# Mutating an antibody Fv against a Rhodovulum DUF3168 protein

The target is a DUF3168 domain-containing protein from Rhodovulum.

Target sequence: MFASKAIRHAIADLLEAAEISVDTPAGRLPVTILRSPPSGGWVKDDALPGIYMYLRREEIRPASMTRSARTITMDLILEARGADAEDQLDDMQRAVERSIAASANLGGLVMEIRPVDAEIHLERGSVIFGARRLSWSVRVEVPRADPSL

Starting Fv, numbered sequentially along each chain: VH: DVQLQESGPSLVKPSQTLSLTCSVTGDSITSNIWSWIRKFPGNRLEYMGYVNFGGATKYNPSLKSRISITRDTSKNQYYLDLNSVTTEDTATYYCANFYQDYWGQGTLVTVSA VL: DIVLTQSPATLSVTPGNSVSLSCRASQSVEVNLHWYQQKSHESPRLLIKYVSFLESGIPSRFSGSGSGTDFTLSINSVETEDFGMYFCQQRYRFPYTFGGGTKLEIK

Modelled complex:
């Protein structure tokens, strides 16, 4: 089993238990944590505001004769809609970053997890839709014969 | 390193409220998600619920609204209250962090007349 | 609730031999399955997280495998300090649940 699956579960477990929510003019909304990317490419309206994740890149380097060092780029996609979508995304990003920073490297599952990039997208139409891609660098070291931690 | 320690009464009468304290050192109470877990006679473990970073809680439905988990950030403690106890609530009670790599030592609470 | 069924309930072994403990889930928990050891008069101790990831400080004779509904904890060359209770736990769906445990005892 690749370390990436364990890392996705550890992040999802944390974010679900954090019960992230945002304030809107209509009241406080819970943020949905999707454990799989949405099949249509975007989070459905009844699951907004929402967060999903995927592995974008894994860089593999030798650490020793028997171990490999893996640097994983994990993307967390935040989506929101409404006139206040940017404010919702700000709140979501802050909550995600605080939760992961407090996790002590996902309970010691990884050697390091840190934010490296945020890409912002805002789409204007009859309803404002916003998305952010938060990229995280995750470092692990695994046996070469079995890339589990 | 994070350390957790349970404290409270070891004997509670039926129909009363069981109240326990978990004292946390080595981490801020607001920087983790904190759990209560109990072990019944006969080695059955039950996850009771948690309090998260923002103070929101989630409880096992089996406890039927008898459970309350609260915290005091100034004392770096969180608490378990279990209302209307019966002898079936006799168990060893543990506090733990979210990923459950840190546990308290456990405290046995007996519910008896 | 997701039910975890551990087997056997009791496992007797001579030190030096290897054993496998089973945990079966009533529905898929993917890889969100964790193993704990509890010795007499101690708190539970995390051994393995996310099926196969050994917690820091746990001896390499412990290993885990499986996915979905069927999971195994293996102990190569059991040592006398390994005797006690072993529990699996899922954190895939709340409420999080534990298995009924396997008691590992000296033969």
């Amino acid at each position: 089993m690749f370390a990436s699956k364990a890392i996705r579960h550890a992040i999802a477990d944390l974010l679900e238990a954090a019960e992230i929510s945002v304030d809107t003019p209509a009241g406080r909304l819970p943020v949905t944590i999707l454990r799989s990317p949405p099949s249509g490419g975007w989070v459905k309206d009844d699951a907004l505001p929402g967060i999903y994740m995927y592995l974008r890149r894994e860089e593999i380097r030798p650490a020793s004769m028997t171990r490999s060092a893996r640097t994983i780029t994990m993307d967390l996609i935040l989506e929101a809609r409404g006139a206040d979508a940017e404010d919702q995304l700000d709140d979501m990003q802050r909550a995600v970053e605080r939760s992961i920073a407090a996790s002590a490297n996902l309970g010691g599952l990884v050697m390091e997890i840190r934010p490296v990039d945020a890409e912002i997208h805002l789409e204007r139409g009859s309803v404002i839709f916003g998305a952010r891609r938060l990229s995280w660098s995750v470092r692990v070291e695994v046996p070469r014969a079995d890339p589990s931690l | 390193d994070v350390q957790l320690q349970e404290s409270g009464p070891s004997l509670v009468k039926p129909s009363q409220t069981l109240s326990l304290t978990c004292s946390v050192t080595g981490d801020s109470i607001t920087s983790n998600i904190w759990s209560w877990i109990r072990k019944f006679p006969g080695n059955r473990l039950e996850y009771m619920g948690y309090v998260n970073f923002g103070g929101a809680t989630k409880y096992n439905p089996s406890l039927k609204s008898r459970i309350s988990i609260t915290r005091d950030t100034s004392k770096n403690q969180y608490y378990l209250d279990l209302n209307s106890v019966t002898t079936e609530d006799t168990a060893t009670y543990y506090c733990a962090n979210f990923y459950q790599d840190y546990w308290g030592q456990g405290t046995l609470v007996t519910v008896s007349a | 609730d997701i039910v975890l069924t551990q087997s056997p309930a009791t496992l007797s072994v001579t030190p030096g031999n290897s054993v496998s403990l089973s945990c079966r889930a009533s529905q898929s928990v993917e890889v969100n399955l964790h193993w704990y050891q509890q010795k007499s008069h101690e708190s539970p101790r995390l051994l393995i997280k996310y099926v196969s990831f050994l917690e820091s400080g746990i001896p390499s004779r412990f290993s885990g495998s499986g996915s979905g509904t069927d999971f195994t904890l293996s102990i190569n060359s059991v040592e006398t300090e390994d005797f006690g209770m072993y529990f699996c736990q899922q954190r895939y769906r709340f409420p999080y649940t534990f298995g009924g445990g396997t008691k590992l005892e000296i033969k």

Every structure and binding outcome here comes from computation, not from measurement.

## Variant 1: light-chain Tyr92

The first mutation puts leucine in place of light-chain Tyr92, a CDR-L3 residue that rests against the target's His9. With leucine in place, the target is predicted to be engaged better than by the starting design.

Leu92 lies against the target's Arg35 instead. Its smaller, branched side chain may fit well beside the nonpolar stem of that arginine. This variant becomes the running best.

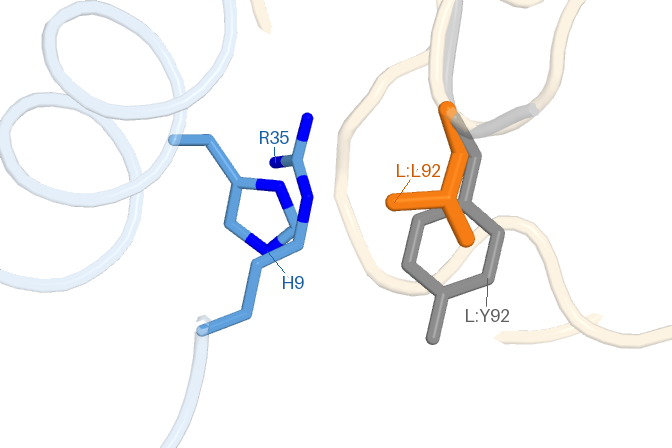
Leucine (orange) in place of light-chain Tyr92 (gray), with target His9 and Arg35 (blue). In every panel, a dashed line is a polar contact in that particular model; the text counts only contacts that most of the models share.

## Variant 2: light-chain Arg91

Next comes lysine in place of light-chain Arg91, a CDR-L3 residue that only grazes the target's Asp13. In terms of predicted binding, this is neither a gain nor a loss relative to the running best.

Lysine keeps both the positive charge and the marginal contact, so the target probably sees little difference. Arg91 stays.

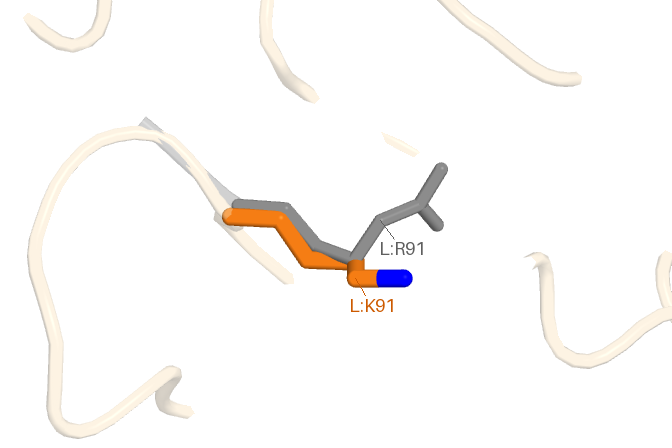
Lysine in place of light-chain Arg91, with no target residue near enough to be drawn.

## Variant 3: light-chain Tyr50

This variant has methionine in place of light-chain Tyr50. The CDR-L2 tyrosine covers the target's Ala6, His9, Ala10 and Leu109, and hydrogen-bonds to its Asp13. The modeled complex suggests that the mutation greatly loosens binding.

Methionine touches the same four residues but cannot make the bond to Asp13. A new hydrogen bond from light-chain Lys49 to the backbone of target Gly108 does not compensate. The hydroxyl, the rigid ring or both probably matter, and Tyr50 is kept.

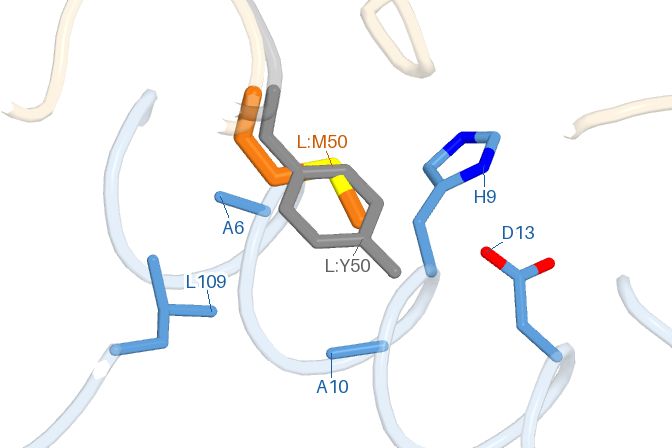
Methionine in place of light-chain Tyr50, with target Ala6, His9, Ala10, Asp13 and Leu109.

## Variant 4: heavy-chain Ala56

In CDR-H2, isoleucine goes in place of heavy-chain Ala56, which scarcely reaches the target's Glu19. The predicted call is that this enhances binding.

Ile56 settles against Glu19, a loop residue just past a helix. The larger side chain likely fills space that alanine leaves open. It joins light-chain Leu92 in the running best.

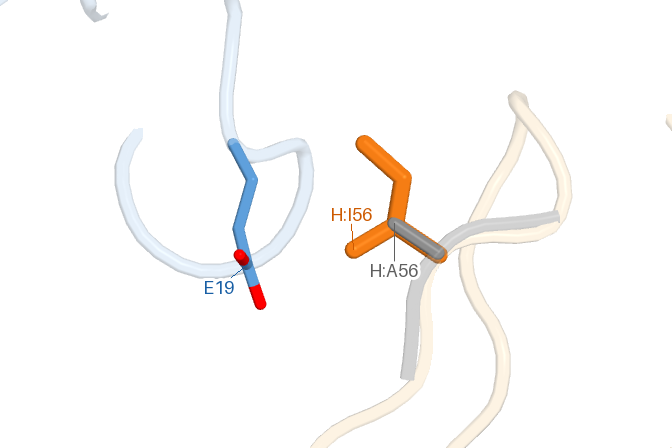
Isoleucine in place of heavy-chain Ala56, with target Glu19.

## Variant 5: heavy-chain Tyr50

Here threonine stands in place of heavy-chain Tyr50, a CDR-H2 residue that touches the target's Ala17 and hydrogen-bonds to its Glu19. The threonine variant shows far poorer predicted binding.

The complex cannot be modeled reliably, so the new contacts are unknown. Threonine also has a hydroxyl, but is presumably too short to bring it to Glu19. The tyrosine stays.

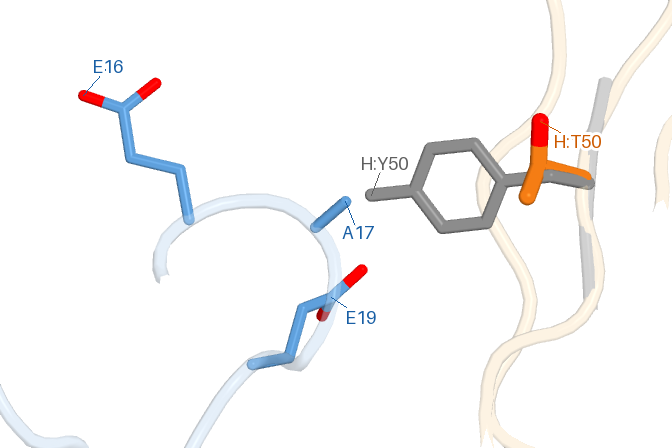
Threonine in place of heavy-chain Tyr50, overlaid on the earlier design's pose, with target Glu16, Ala17 and Glu19.

## Variant 6: light-chain Phe53 and Arg91

Two light-chain mutations come together: leucine in place of Phe53 and leucine in place of Arg91. Phe53, in CDR-L2, lies across the target's Met1, Ala3, Ala6 and Leu109, while Arg91 brushes its Asp13. Due to this pair, the modeled interaction is severely undermined.

Leu53 touches only target Met1 and Leu149, and Leu91 remains marginal. Nearby, light-chain Tyr50 trades target Ala6 for Met1, and light-chain Ser52 bonds to the Met1 backbone. Light-chain Glu30 loses its hydrogen bond to target His9, and heavy-chain Tyr99 loses its packing against target Ala10.

Removing the ring from its nonpolar patch may shift the interface, though losing the arginine's charge could also contribute. Neither mutation is kept.

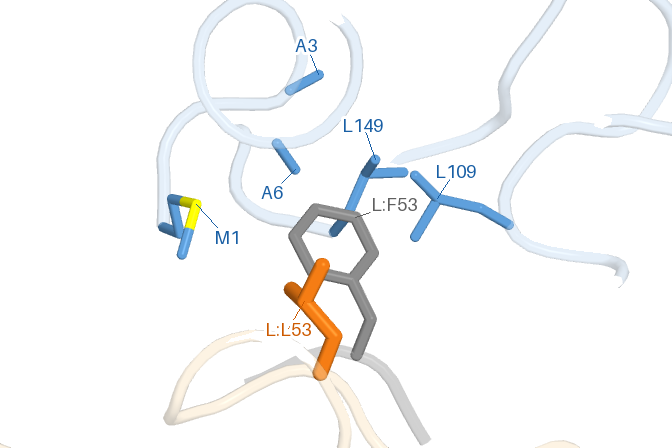
Leucine in place of light-chain Phe53, with target Met1, Ala3, Ala6, Leu109 and Leu149.

## Variant 7: light-chain Tyr50

Now aspartate goes in place of light-chain Tyr50, whose ring spans target Ala6, His9, Ala10 and Leu109 and which bonds to Asp13. With aspartate in place, the target is expected to be engaged far worse than by the running best.

No dependable binding arrangement emerges. A short, charged side chain would plausibly cover this largely nonpolar patch poorly, and might repel Asp13. The running best is unchanged.

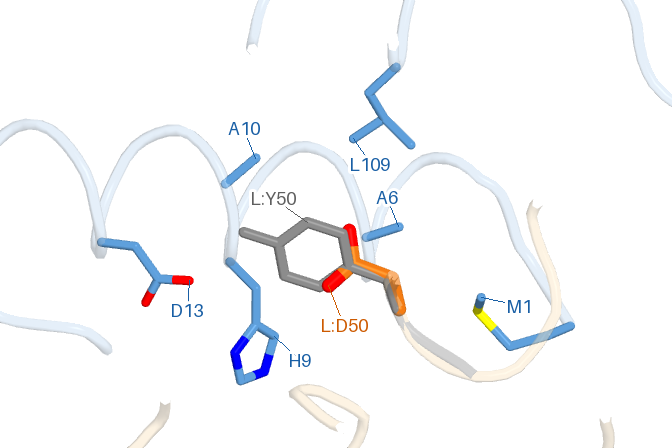
Aspartate in place of light-chain Tyr50, overlaid on the earlier design's pose, with target Met1, Ala6, His9, Ala10, Asp13 and Leu109.

## Variant 8: light-chain Asn32 and Phe53

This variant combines isoleucine in place of light-chain Asn32 with leucine in place of light-chain Phe53. Asn32, in CDR-L1, hydrogen-bonds to target His9 and Asp13, and Phe53 covers target Met1, Ala3, Ala6 and Leu109. In terms of predicted binding, the pair is a large step backward.

The model gives no trustworthy placement of the Fv. Isoleucine's side chain cannot form hydrogen bonds, and Leu53 also appears in variant 6, so both are suspects, but neither is tested alone. Both are dropped.

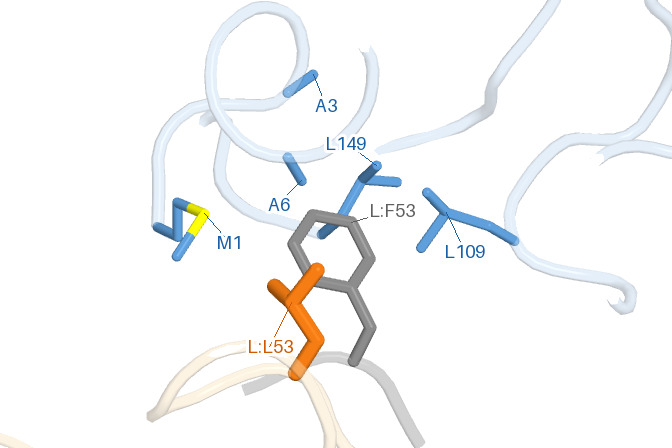
Leucine in place of light-chain Phe53, shown beside target Met1, Ala3, Ala6, Leu109 and Leu149.

## Variant 9: heavy-chain Gly54 and Tyr99

The heavy chain takes aspartate in place of Gly54 and tryptophan in place of Tyr99. Gly54, in CDR-H2, has no consistent target contact. Tyr99, in CDR-H3, touches target Ala10, Leu106 and Gly107 and bonds to the Ala10 backbone. The modeled complex suggests that the pair tightens binding.

Asp54 forms a salt bridge with target Arg98. Trp99 keeps the tyrosine's three packing partners, adds target Leu14, and hydrogen-bonds to the backbone of target Ser103 instead of Ala10. The charge pair, the broader ring or both could explain the gain. Both mutations enter the running best.

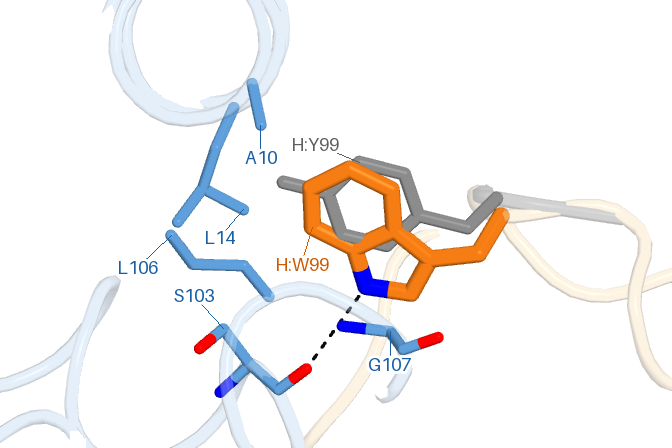
Tryptophan in place of heavy-chain Tyr99, with target Ala10, Leu14, Ser103, Leu106 and Gly107.

## Variant 10: heavy-chain Thr57

Lysine goes in place of heavy-chain Thr57, a CDR-H2 residue in faint contact with target Glu19. The predicted call is that this does essentially nothing to binding.

Lys57 stays just as peripheral and forms no salt bridge, probably because it is not positioned to meet the carboxylate. Thr57 remains.

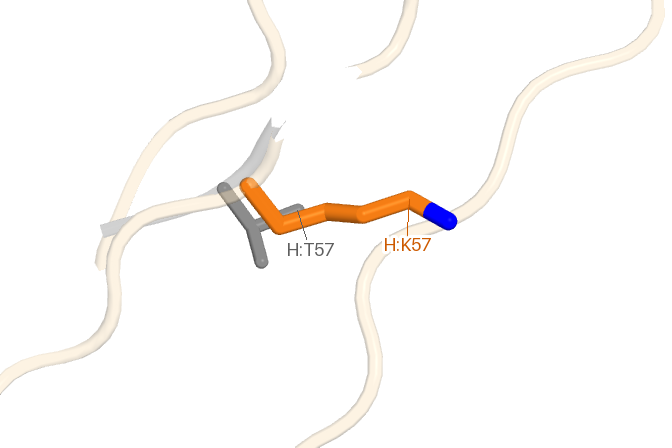
Lysine in place of heavy-chain Thr57, with no target residue near enough to be drawn.

## Variant 11: heavy-chain Asp101

In CDR-H3, tryptophan goes in place of heavy-chain Asp101, which just skims target Gly107. The tryptophan variant shows poorer computed binding.

Trp101 presses against Gly107, but heavy-chain Trp99 loses its hydrogen bond to target Ser103. The added bulk may disturb a neighbor whose contact is worth more than the new one. Asp101 is retained.

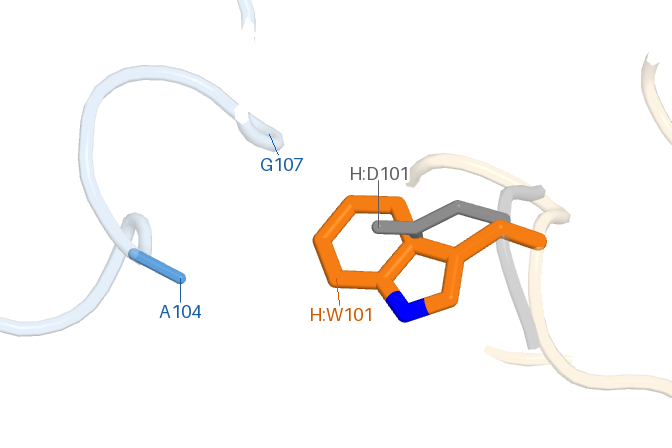
Tryptophan in place of heavy-chain Asp101, with target Ala104 and Gly107.

## Variant 12: heavy-chain Asp101 and light-chain Tyr50

This variant has glutamine in place of heavy-chain Asp101 and leucine in place of light-chain Tyr50. The aspartate hardly meets target Gly107, whereas the tyrosine contacts target Ala6, His9, Ala10, Asp13 and Leu109. Due to these mutations, the predicted interaction is undermined.

Gln101 touches Gly107 and bonds to its backbone. Leu50, however, keeps only Ala6 and Leu109, and light-chain Phe53 loses target Ala3. The losses around position 50 likely outweigh the new bond, although the two effects are not separated. Neither mutation is carried forward.

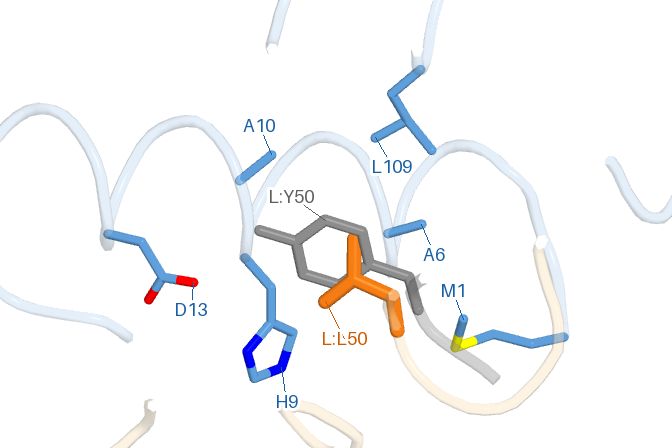
Leucine in place of light-chain Tyr50, with target Met1, Ala6, His9, Ala10, Asp13 and Leu109.

## Variant 13: Tyr50 in both chains

Leucine goes in place of heavy-chain Tyr50, which contacts target Ala17 and Glu19. At the same time, tryptophan goes in place of light-chain Tyr50, which lies along the target's first helix and bonds to Asp13. With both in place, the target is predicted to be engaged worse than by the running best.

The leucine only brushes Ala17 and gives up the hydrogen bond to Glu19, which now forms a salt bridge with heavy-chain Lys58. The tryptophan preserves the tyrosine's packing but not its bond to Asp13, and light-chain Lys49 loses target Leu109. The two missing hydrogen bonds are a plausible cause. Both tyrosines stay.

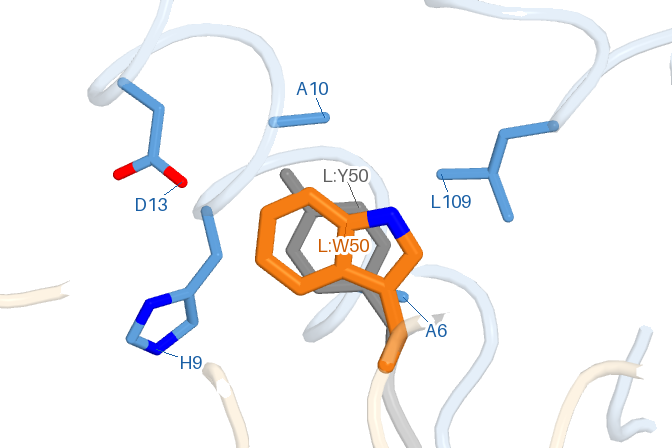
Tryptophan in place of light-chain Tyr50, with target Ala6, His9, Ala10, Asp13 and Leu109.

## Variant 14: heavy-chain Trp99

Here glutamine stands in place of heavy-chain Trp99, which sits among target Ala10, Leu14, Leu106 and Gly107 and bonds to the Ser103 backbone. In terms of modeled binding, this is a step backward from the running best.

Gln99 touches only Gly107. This supports the value of a large ring between the target's helix and loop, though it does not show how much tryptophan adds over tyrosine. Trp99 is kept.

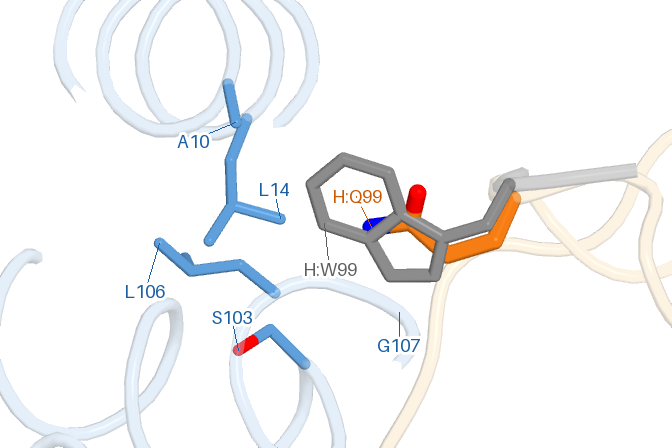
Glutamine in place of heavy-chain Trp99, with target Ala10, Leu14, Ser103, Leu106 and Gly107.

## Variant 15: heavy-chain Asn52 and light-chain Tyr50

This variant pairs tryptophan in place of heavy-chain Asn52 with phenylalanine in place of light-chain Tyr50. Asn52, in CDR-H2, rests on target Ala18 and hydrogen-bonds to the backbone of Ala17 and Ala18, while the tyrosine bonds to target Asp13. The modeling suggests that the pair sharply loosens binding.

The arrangement is too uncertain to reveal contacts. Tryptophan may crowd the end of the target's helix, and phenylalanine lacks the hydroxyl for Asp13, so either could be responsible. Both are set aside.

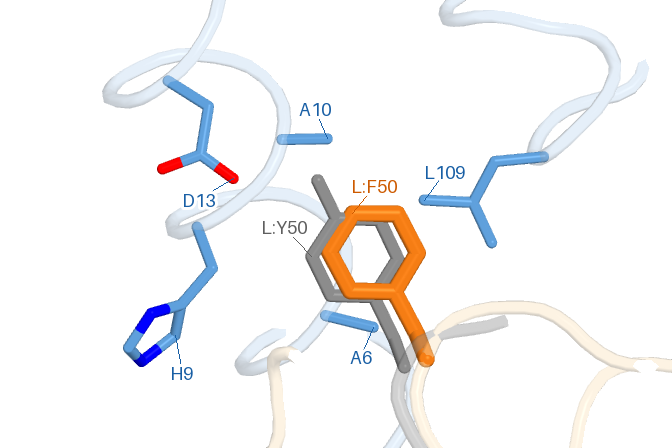
Phenylalanine in place of light-chain Tyr50, with target Ala6, His9, Ala10, Asp13 and Leu109.

## Variant 16: light-chain Glu30

In CDR-L1, aspartate goes in place of light-chain Glu30, which touches and hydrogen-bonds to target His9. The predicted call is that binding stays about the same.

Asp30 keeps those contacts and adds a salt bridge with target Lys5, while light-chain Asn32 gains a hydrogen bond to His9. The contacts do not explain why no benefit follows. Glu30 stays.

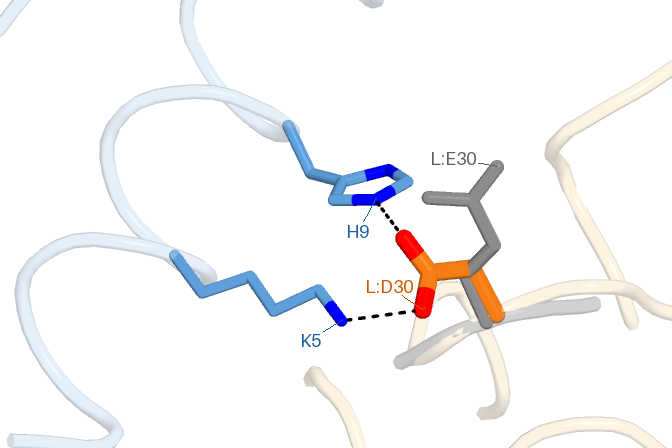
Aspartate in place of light-chain Glu30, with target Lys5 and His9.

## The overall best design

Variant 9 is the overall best, carrying light-chain Leu92 and heavy-chain Asp54, Ile56 and Trp99. It is predicted to bind far better than the starting Fv, and its interface is modeled with confidence.

Final sequence: VH: DVQLQESGPSLVKPSQTLSLTCSVTGDSITSNIWSWIRKFPGNRLEYMGYVNFDGITKYNPSLKSRISITRDTSKNQYYLDLNSVTTEDTATYYCANFWQDYWGQGTLVTVSA VL: DIVLTQSPATLSVTPGNSVSLSCRASQSVEVNLHWYQQKSHESPRLLIKYVSFLESGIPSRFSGSGSGTDFTLSINSVETEDFGMYFCQQRLRFPYTFGGGTKLEIK

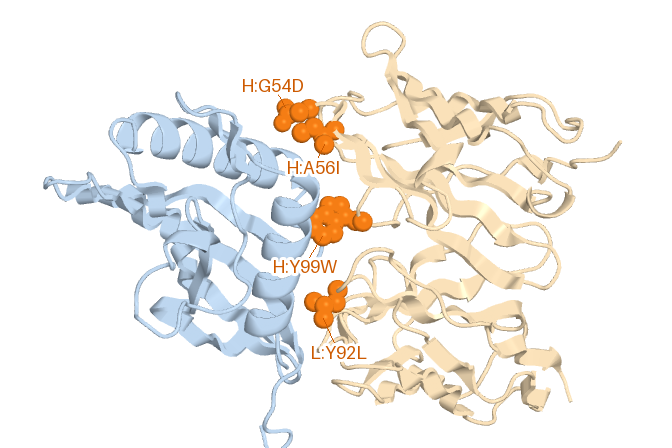
The whole final complex, with the target pale blue, the Fv pale orange and the side chains that differ from the start as orange spheres.

## What this target wants from a binder

The predictions favor aromatic rings and well-placed hydrogen bonds along the target's first helix and the loops beside it. Light-chain position 50 prefers tyrosine, which both covers the helix and bonds to target Asp13; every variant replacing it fares worse. Heavy-chain Tyr50 plays a similar part at target Ala17 and Glu19. Heavy-chain position 99 suits a large aromatic side chain, with tryptophan reaching from target Ala10 and Leu14 to Leu106 and Gly107.

Light-chain Phe53, light-chain Asn32 and heavy-chain Asn52 also look worth keeping, although they are changed only in pairs. Heavy-chain Phe53 and Phe98 supply further nonpolar packing around target Leu14 and are untested.

Around this core, the predictions favor branched nonpolar side chains: leucine at light-chain 92 beside target Arg35, and isoleucine at heavy-chain 56 beside target Glu19. Aspartate at heavy-chain 54, facing target Arg98, may help as well.

They argue against shrinking the central rings, giving up the hydrogen bonds to Asp13 and Glu19, or placing a bulky ring at heavy-chain 101. Like-for-like charge swaps at light-chain 30 and 91, and an added lysine at heavy-chain 57, bring no predicted gain.